A nanobody against acetolactate synthase, mutation by mutation

A tyrosine stands out at this site on acetolactate synthase from Candidatus Kaiserbacteria. It lies on a strand next to a helix, and the starting nanobody meets both its side chain and its backbone. The structures here are computed rather than measured, as is every verdict on whether a mutation helps, hurts or leaves binding alone.

Target sequence, possibly a single domain: MRYEIRITSENAPGTLYRIAGTMLRKKINIESLHVQEIDPVRHLSQFTIEIFLEPDLMEKLIKQIQRIVEVTEAKYLAIGENGKA

Starting nanobody: QVQLQESGGGLVQAGGSLKLSCTASGLISSINAMGWFRQIARKKREFVASINSIGGRTNYLDSVKGRFIISRDDAKNTLYLQMNSLKPEDTAVYYCAASPWAGFLRSESDFAYWGQGTQVTVSS

Modelled complex:
């Protein structure tokens, strides 16, 4: 299934690297990635990521993303039923 | 849209138990998480518990962990909150909420649909 993941994080240099590393360790291809600063005063950024993954694996993935120290919130939404690429 | 209806509130003695219910109707296939919030008088509405549709993972406010149990019955589209060992500080209006998102949802802004609330009063 295709998922959108939204991650709110502190805007720190290593955050993208740790998110991408989590995907690589689970052999998940990132199909789309966008990041923008959403609160310049509090230095918060939001990552919007699209992936293909089996529904029952999403909970484990989101838990691992939430353990990243800079991540304040992580959530996901099903956006399609396309198979893995 | 999604409609949520809470029930099960009431008056209970400290140390007692109460079970809240919330029935969802409408476009329920769009719901990927449900939860409970509460509003204690003169305070902001606070997160209590949530449960994801996929995998059934739960999150709890630290102060209710071990006392409150969130669960759901998919066949009835009903969310439950079993509240045990109730304390006077648990007195609040309890709201059922639902979200198209799943994950670690704790903020009001993560939830798109809300019930009208049910009063829980815990007397000492």
């Amino acid at each position: 299934m295709r998922y959108e993941i939204r991650i709110t994080s502190e805007n720190a240099p290593g955050t993208l690297y740790r998110i991408a590393g989590t995907m690589l360790r689970k052999k998940i291809n990132i199909e789309s990635l966008h990041v923008q600063e959403i609160d310049p005063v509090r230095h918060l950024s939001q990552f919007t990521i699209e992936i293909f993954l089996e529904p029952d694996l999403m909970e484990k993935l989101i838990k691992q993303i939430q353990r990243i120290v800079e991540v304040t919130e992580a959530k996901y939404l099903a956006i399609g039923e396309n198979g893995k690429a | 849209q999604v409609q949520l209806q809470e029930s099960g509130g009431g008056l209970v003695q400290a140390g007692g138990s109460l079970k809240l219910s919330c029935t969802a109707s409408g476009l329920i296939s769009s719901i990927n998480a449900m939860g409970w919030f509460r509003q204690i008088a003169r305070k902001k509405r606070e997160f209590v518990a949530s449960i994801n549709s996929i995998g059934g993972r739960t999150n709890y406010l630290d102060s209710v962990k071990g006392r409150f149990i969130i669960s759901r019955d998919d066949a009835k589209n009903t969310l439950y909150l079993q509240m045990n060992s109730l304390k006077p500080e648990d007195t609040a209006v309890y709201y059922c909420a639902a979200s198209p998102w799943a994950g670690f949802l704790r903020s009001e802004s993560d939830f798109a649909y809300w019930g009208q609330g049910t009063q829980v009063t815990v007397s000492s």

Numbering is sequential along each chain, not by an antibody scheme. In the binder's CDR3, A102 rests against that tyrosine, Y76, and the two share a backbone hydrogen bond. Binder W101 lies across target E4, R6, K75, Y76 and L77. Binder F104 fits against I62, K63 and Q66 of the target helix and bonds through its backbone to target A74, while CDR2 reaches target E59. Each variant is built on and compared with the best design so far, the reference. All mutations are in the binder.

N52Q/L105Y/D110R on the target: a probable impairment. In the reference, N52 in CDR2 hydrogen-bonds to target E59, while in CDR3 L105 leans on target K75 and D110 forms a salt bridge with it. All three side chains grow, and one reverses its charge. The variant cannot be placed reliably, so no mutation can be singled out.

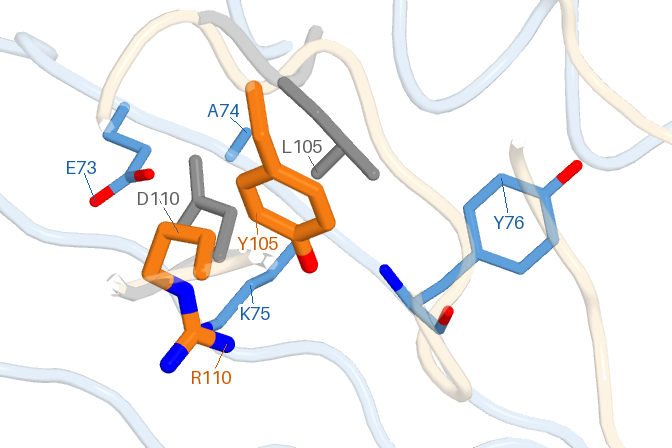
D110R and L105Y, laid onto the earlier pose by target E73, A74, K75 and Y76, with old side chains gray, new ones orange and target residues blue. These views use one predicted model apiece and draw its polar contacts as dashes; only those that persist from model to model count as bonds in the text.

In the presence of R57S/P100R/S107N, predicted binding appears enhanced. R57 in CDR2 pairs with target E59 but brings a positive charge close to target K63, whereas serine hydrogen-bonds to both. In CDR3, N107 gains a hydrogen bond to target E73, which the serine only grazes, and position 100 stays at the fringe of target Y76 and L77. F104 loses touch with target I62. Less repulsion and new hydrogen bonds plausibly explain the gain, though the credit belongs to the set. This becomes the reference.

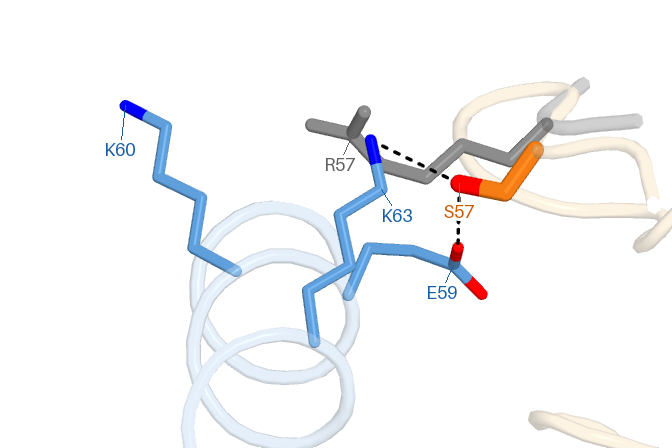
R57S beside target E59, K60 and K63.

S57G/G103S/N107T, applied to this binder, is predicted to yield a looser complex. It replaces the side chains that bond to target E59, K63 and E73, and adds one at CDR3's G103, which skims target I62, A74, K75 and Y76. Lost bonds or crowding could be responsible, but there is no dependable pose to check.

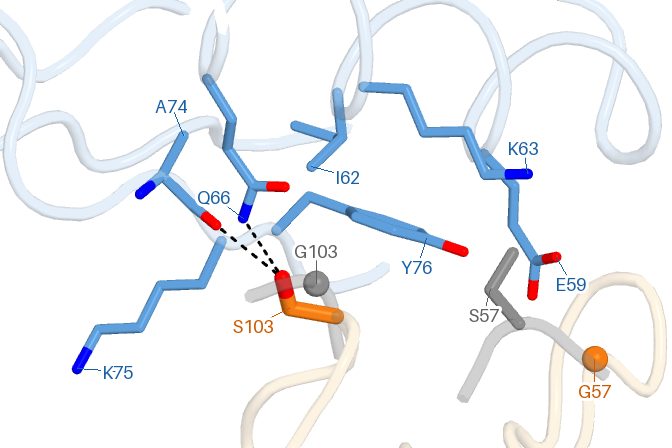
G103S and S57G near target E59, I62, K63, Q66, A74, K75 and Y76.

Following G55D/R100L/D110Q, predicted binding is greatly reduced. G55 in CDR2 just brushes target E59, so an aspartate may set acid against acid. R100 is peripheral, and glutamine at 110 gives up the salt bridge to target K75. Again the placement is uncertain and the three effects cannot be separated.

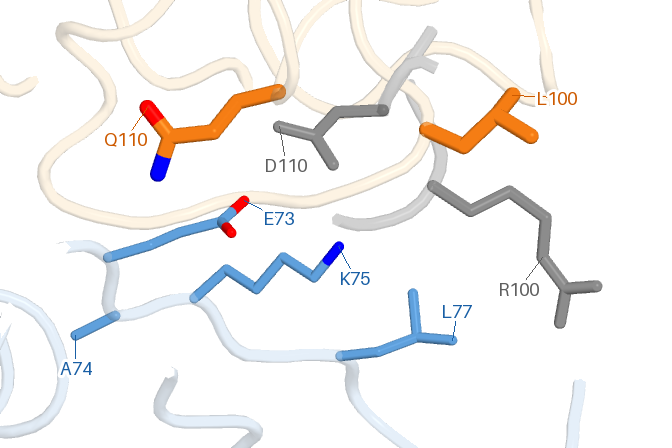
D110Q and R100L near target E73, A74, K75 and L77.

S53L on the target: a probable improvement. Neither serine nor leucine at this CDR2 position keeps up a contact with the target, so the effect is presumably indirect. F104 regains target I62, while N52 no longer presses against target E59, I54 leaves target P55 and S57 loses its bond to target K63. These changes do not clearly explain the gain. S53L is carried forward.

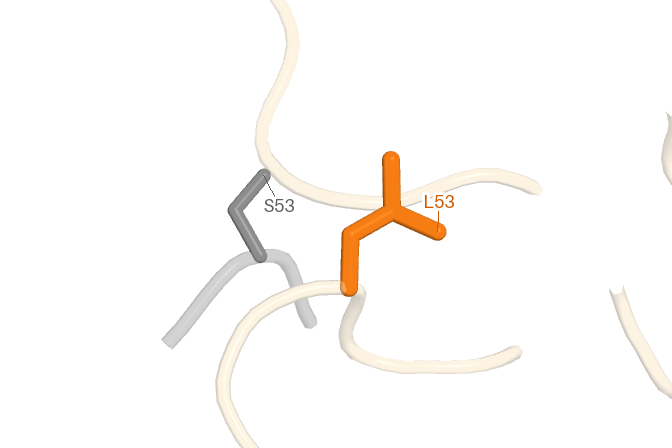
S53L, with no target residue close enough to draw.

With I28T, predicted binding appears unaffected. This CDR1 position has no lasting contact with the target as either residue, so indifference is unsurprising. The reference keeps I28.

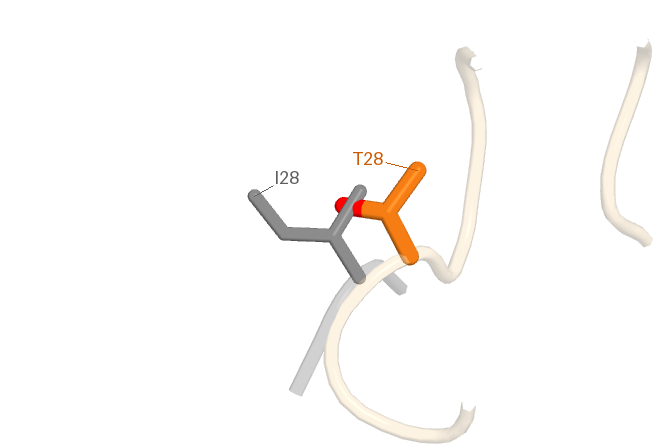
I28T, with no target residue within drawing range.

G55R is predicted to yield a much looser binder. An arginine might seem a natural partner for target E59, which the glycine grazes, but no credible pose emerges. The CDR2 turn may need glycine's backbone freedom, or may lack room for a side chain.

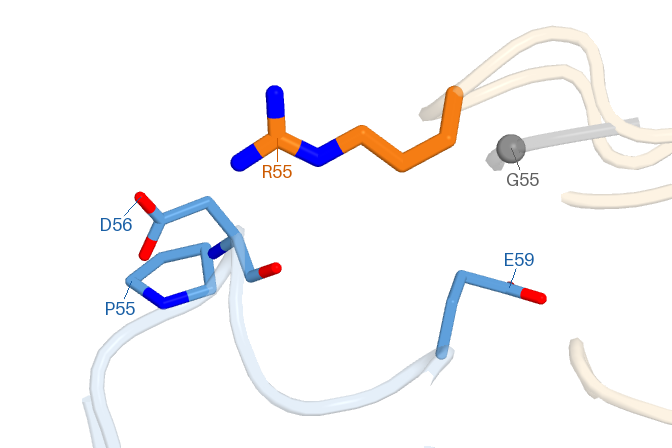
Binder G55R near target P55, D56 and E59.

Following G103K, modelled binding is reduced. The lysine forms a salt bridge with target E73 and lies along target K75, where glycine makes only glancing contact, but the whole binder shifts. Binder N32, N52 and I54 pick up target L77, Y76 and Y3, respectively. In exchange N52 loses its bond to target E59, W101 loses target E4 and F104 loses target I62. The new salt bridge apparently does not pay for unseating the loop, and G103 stays.

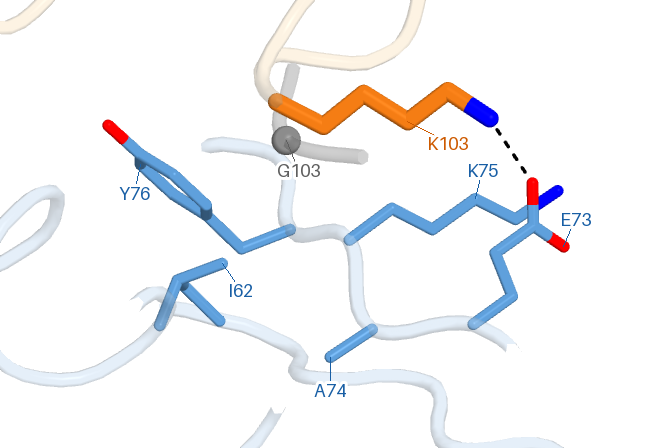
G103K among target I62, E73, A74, K75 and Y76.

D110E on the target: a probable impairment. Like aspartate, glutamate lies against target K75 and pairs with its charge, while sitting close to the negative target E73. The only contact lost is between F104 and target I62. The longer acid leaves the charge conflict in place and may nudge CDR3.

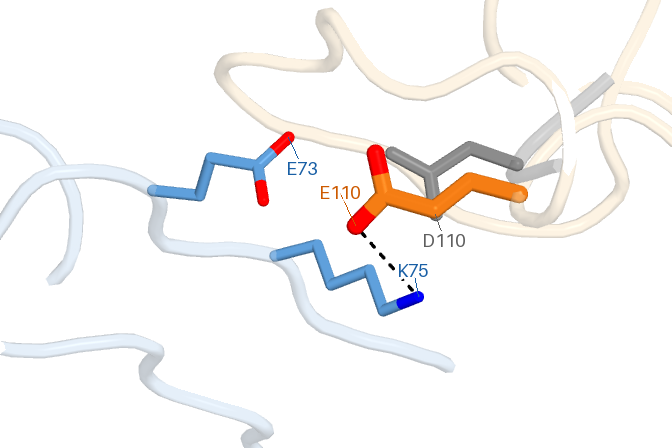
D110E beside target E73 and K75.

In the presence of G55F, predicted binding appears diminished. The ring adds contact with target D56 and E59 that glycine cannot offer, but F104 loses its backbone bond to target A74. Acids are poor company for a phenyl ring, and together with G55R the result suggests that this position resents bulk.

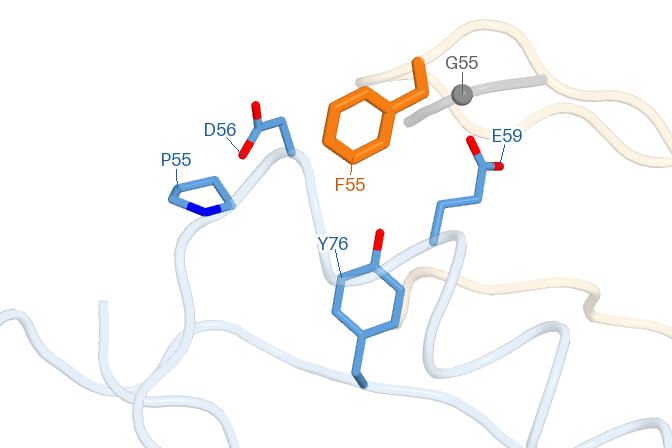
Binder G55F near target P55, D56, E59 and Y76.

F104Y is predicted to yield a binder about equivalent to the reference. Tyrosine covers the same target residues, I62, K63 and Q66, and keeps the backbone bond to A74. The ring seems to do the work, with the hydroxyl tolerated but finding no partner. F104 is retained.

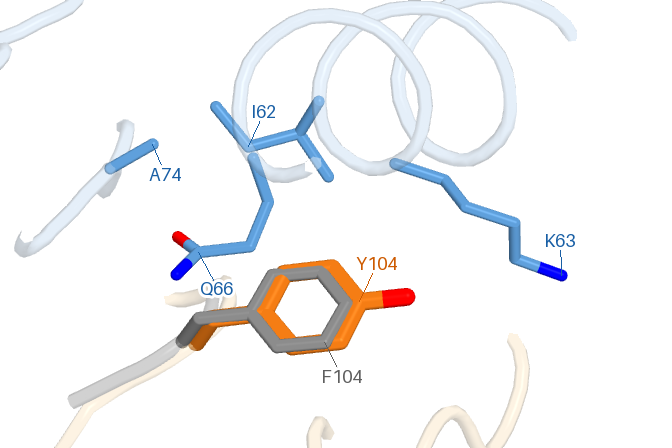
F104Y against target I62, K63, Q66 and A74.

Following D110S, predicted binding is greatly enhanced. Aspartate's salt bridge to target K75 comes with a like charge beside target E73. Serine, whose hydroxyl can both donate and accept, hydrogen-bonds to both and still rests against K75. Elsewhere I54 settles onto target E59 and N107 gains a bond to target T8, although S57 lets go of E59. A small neutral group evidently suits this mixed pair of charges better than either acid. Neutrality alone may not suffice, since D110Q appears in a much poorer variant, albeit with other mutations. This is the new reference.

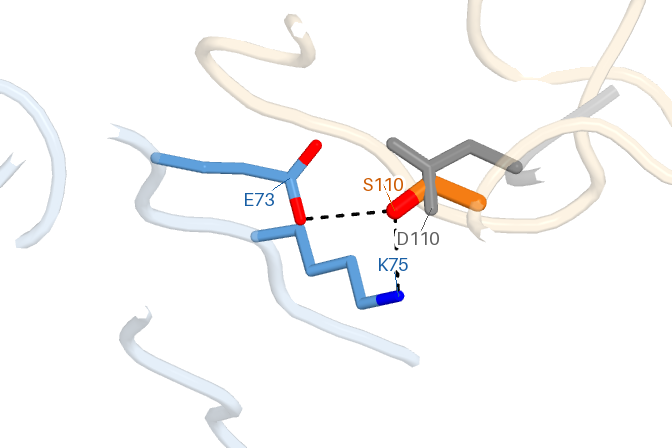
D110S beside target E73 and K75.

I54V on the target: probably a wash. Valine in CDR2 lies against target E59 just as isoleucine does, so the extra carbon seems dispensable. The reference is unchanged.

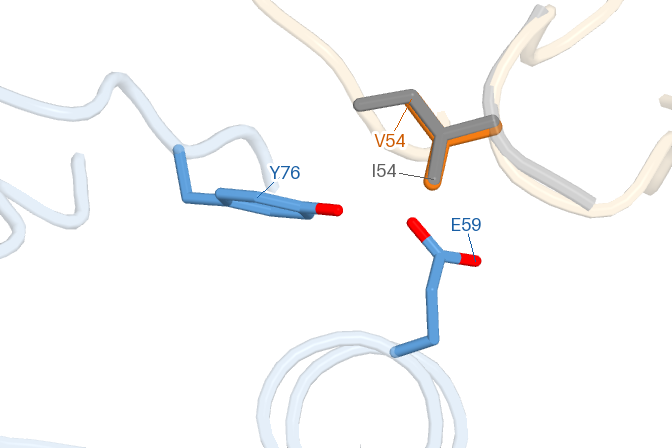
I54V near target E59 and Y76.

With A102N, predicted binding appears sharply diminished. Asparagine keeps both the backbone bond and the close contact with target Y76, yet I54 comes away from target E59 and S110 no longer rests on target K75. A larger, polar side chain may sit badly against the ring and lever the binder outward, though the contacts only partly explain so large a loss.

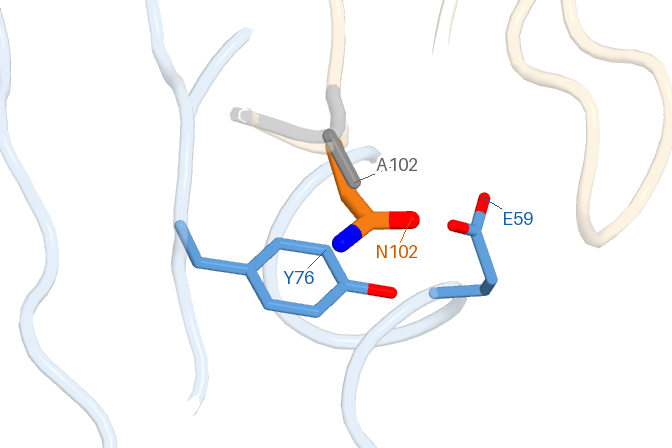
A102N near target E59 and Y76.

N52K/G103I/F104D is predicted to yield a far looser binder. It replaces the asparagine that bonds to target E59, puts a branched side chain on a glycine close to the target strand, and trades the ring on target I62, K63 and Q66 for a short acid. Any of these could hurt, and no trustworthy pose remains to tell them apart.

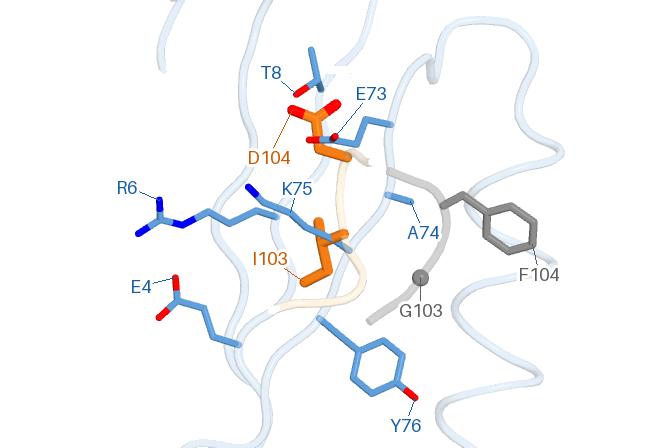
F104D and G103I, laid onto the earlier pose, with target E4, R6, T8, E73, A74, K75 and Y76.

Following F104L, modelled binding is reduced. Leucine only grazes target K63, Q66 and A74, losing the contact with I62 and the backbone bond. N52 gains a bond to target Y76 and S57 bonds to target E59, but I54, N107 and S110 give up contacts with target E59, T8 and K75, respectively. Since tyrosine serves and leucine falls short, the helix seems to call for a broad ring rather than mere hydrophobicity.

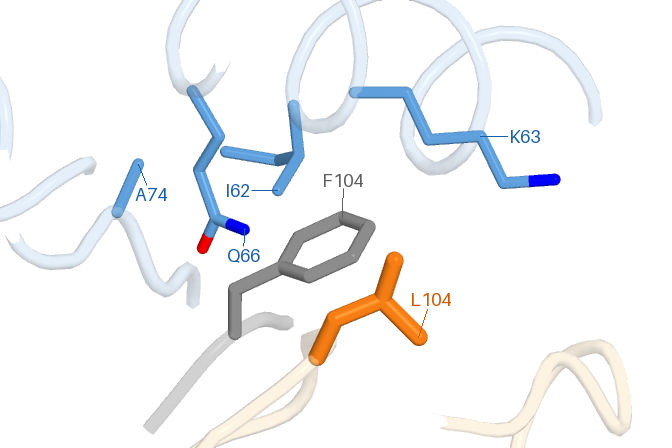
F104L near target I62, K63, Q66 and A74.

The best design overall carries S53L/R57S/P100R/S107N/D110S. It is predicted to bind far better than the start, with a confidently modelled interface.

Final nanobody: QVQLQESGGGLVQAGGSLKLSCTASGLISSINAMGWFRQIARKKREFVASINLIGGSTNYLDSVKGRFIISRDDAKNTLYLQMNSLKPEDTAVYYCAASRWAGFLRNESSFAYWGQGTQVTVSS

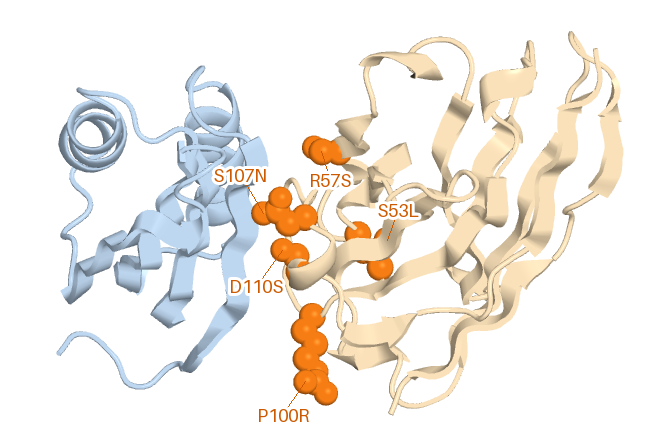
The final complex, with the target pale blue, the binder pale orange and side chains that differ from the start as orange spheres.

The predictions favor a binder whose CDR3 follows the target strand from E73 to L77, with backbone bonds from A102 to Y76, F104 to A74, and R106 and N107 to E73. Binder W101 spreads over the strands and L105 covers target K75, though neither is tested alone. Position 104 does best with an aromatic ring against target I62, K63 and Q66, and positions 102 and 103 with alanine and glycine.

Around the target's charges, the predictions favor compact, neutral hydrogen bonders: above all serine at 110 for E73 and K75, along with N107 for T8 and E73, and N52 for E59. Either isoleucine or valine serves at 54, and leucine at 53 is favored without steady target contact. The things to avoid are an acid at 110, bulk at 55, 102 or 103, and a new contact bought at the expense of CDR3's fit along the strand.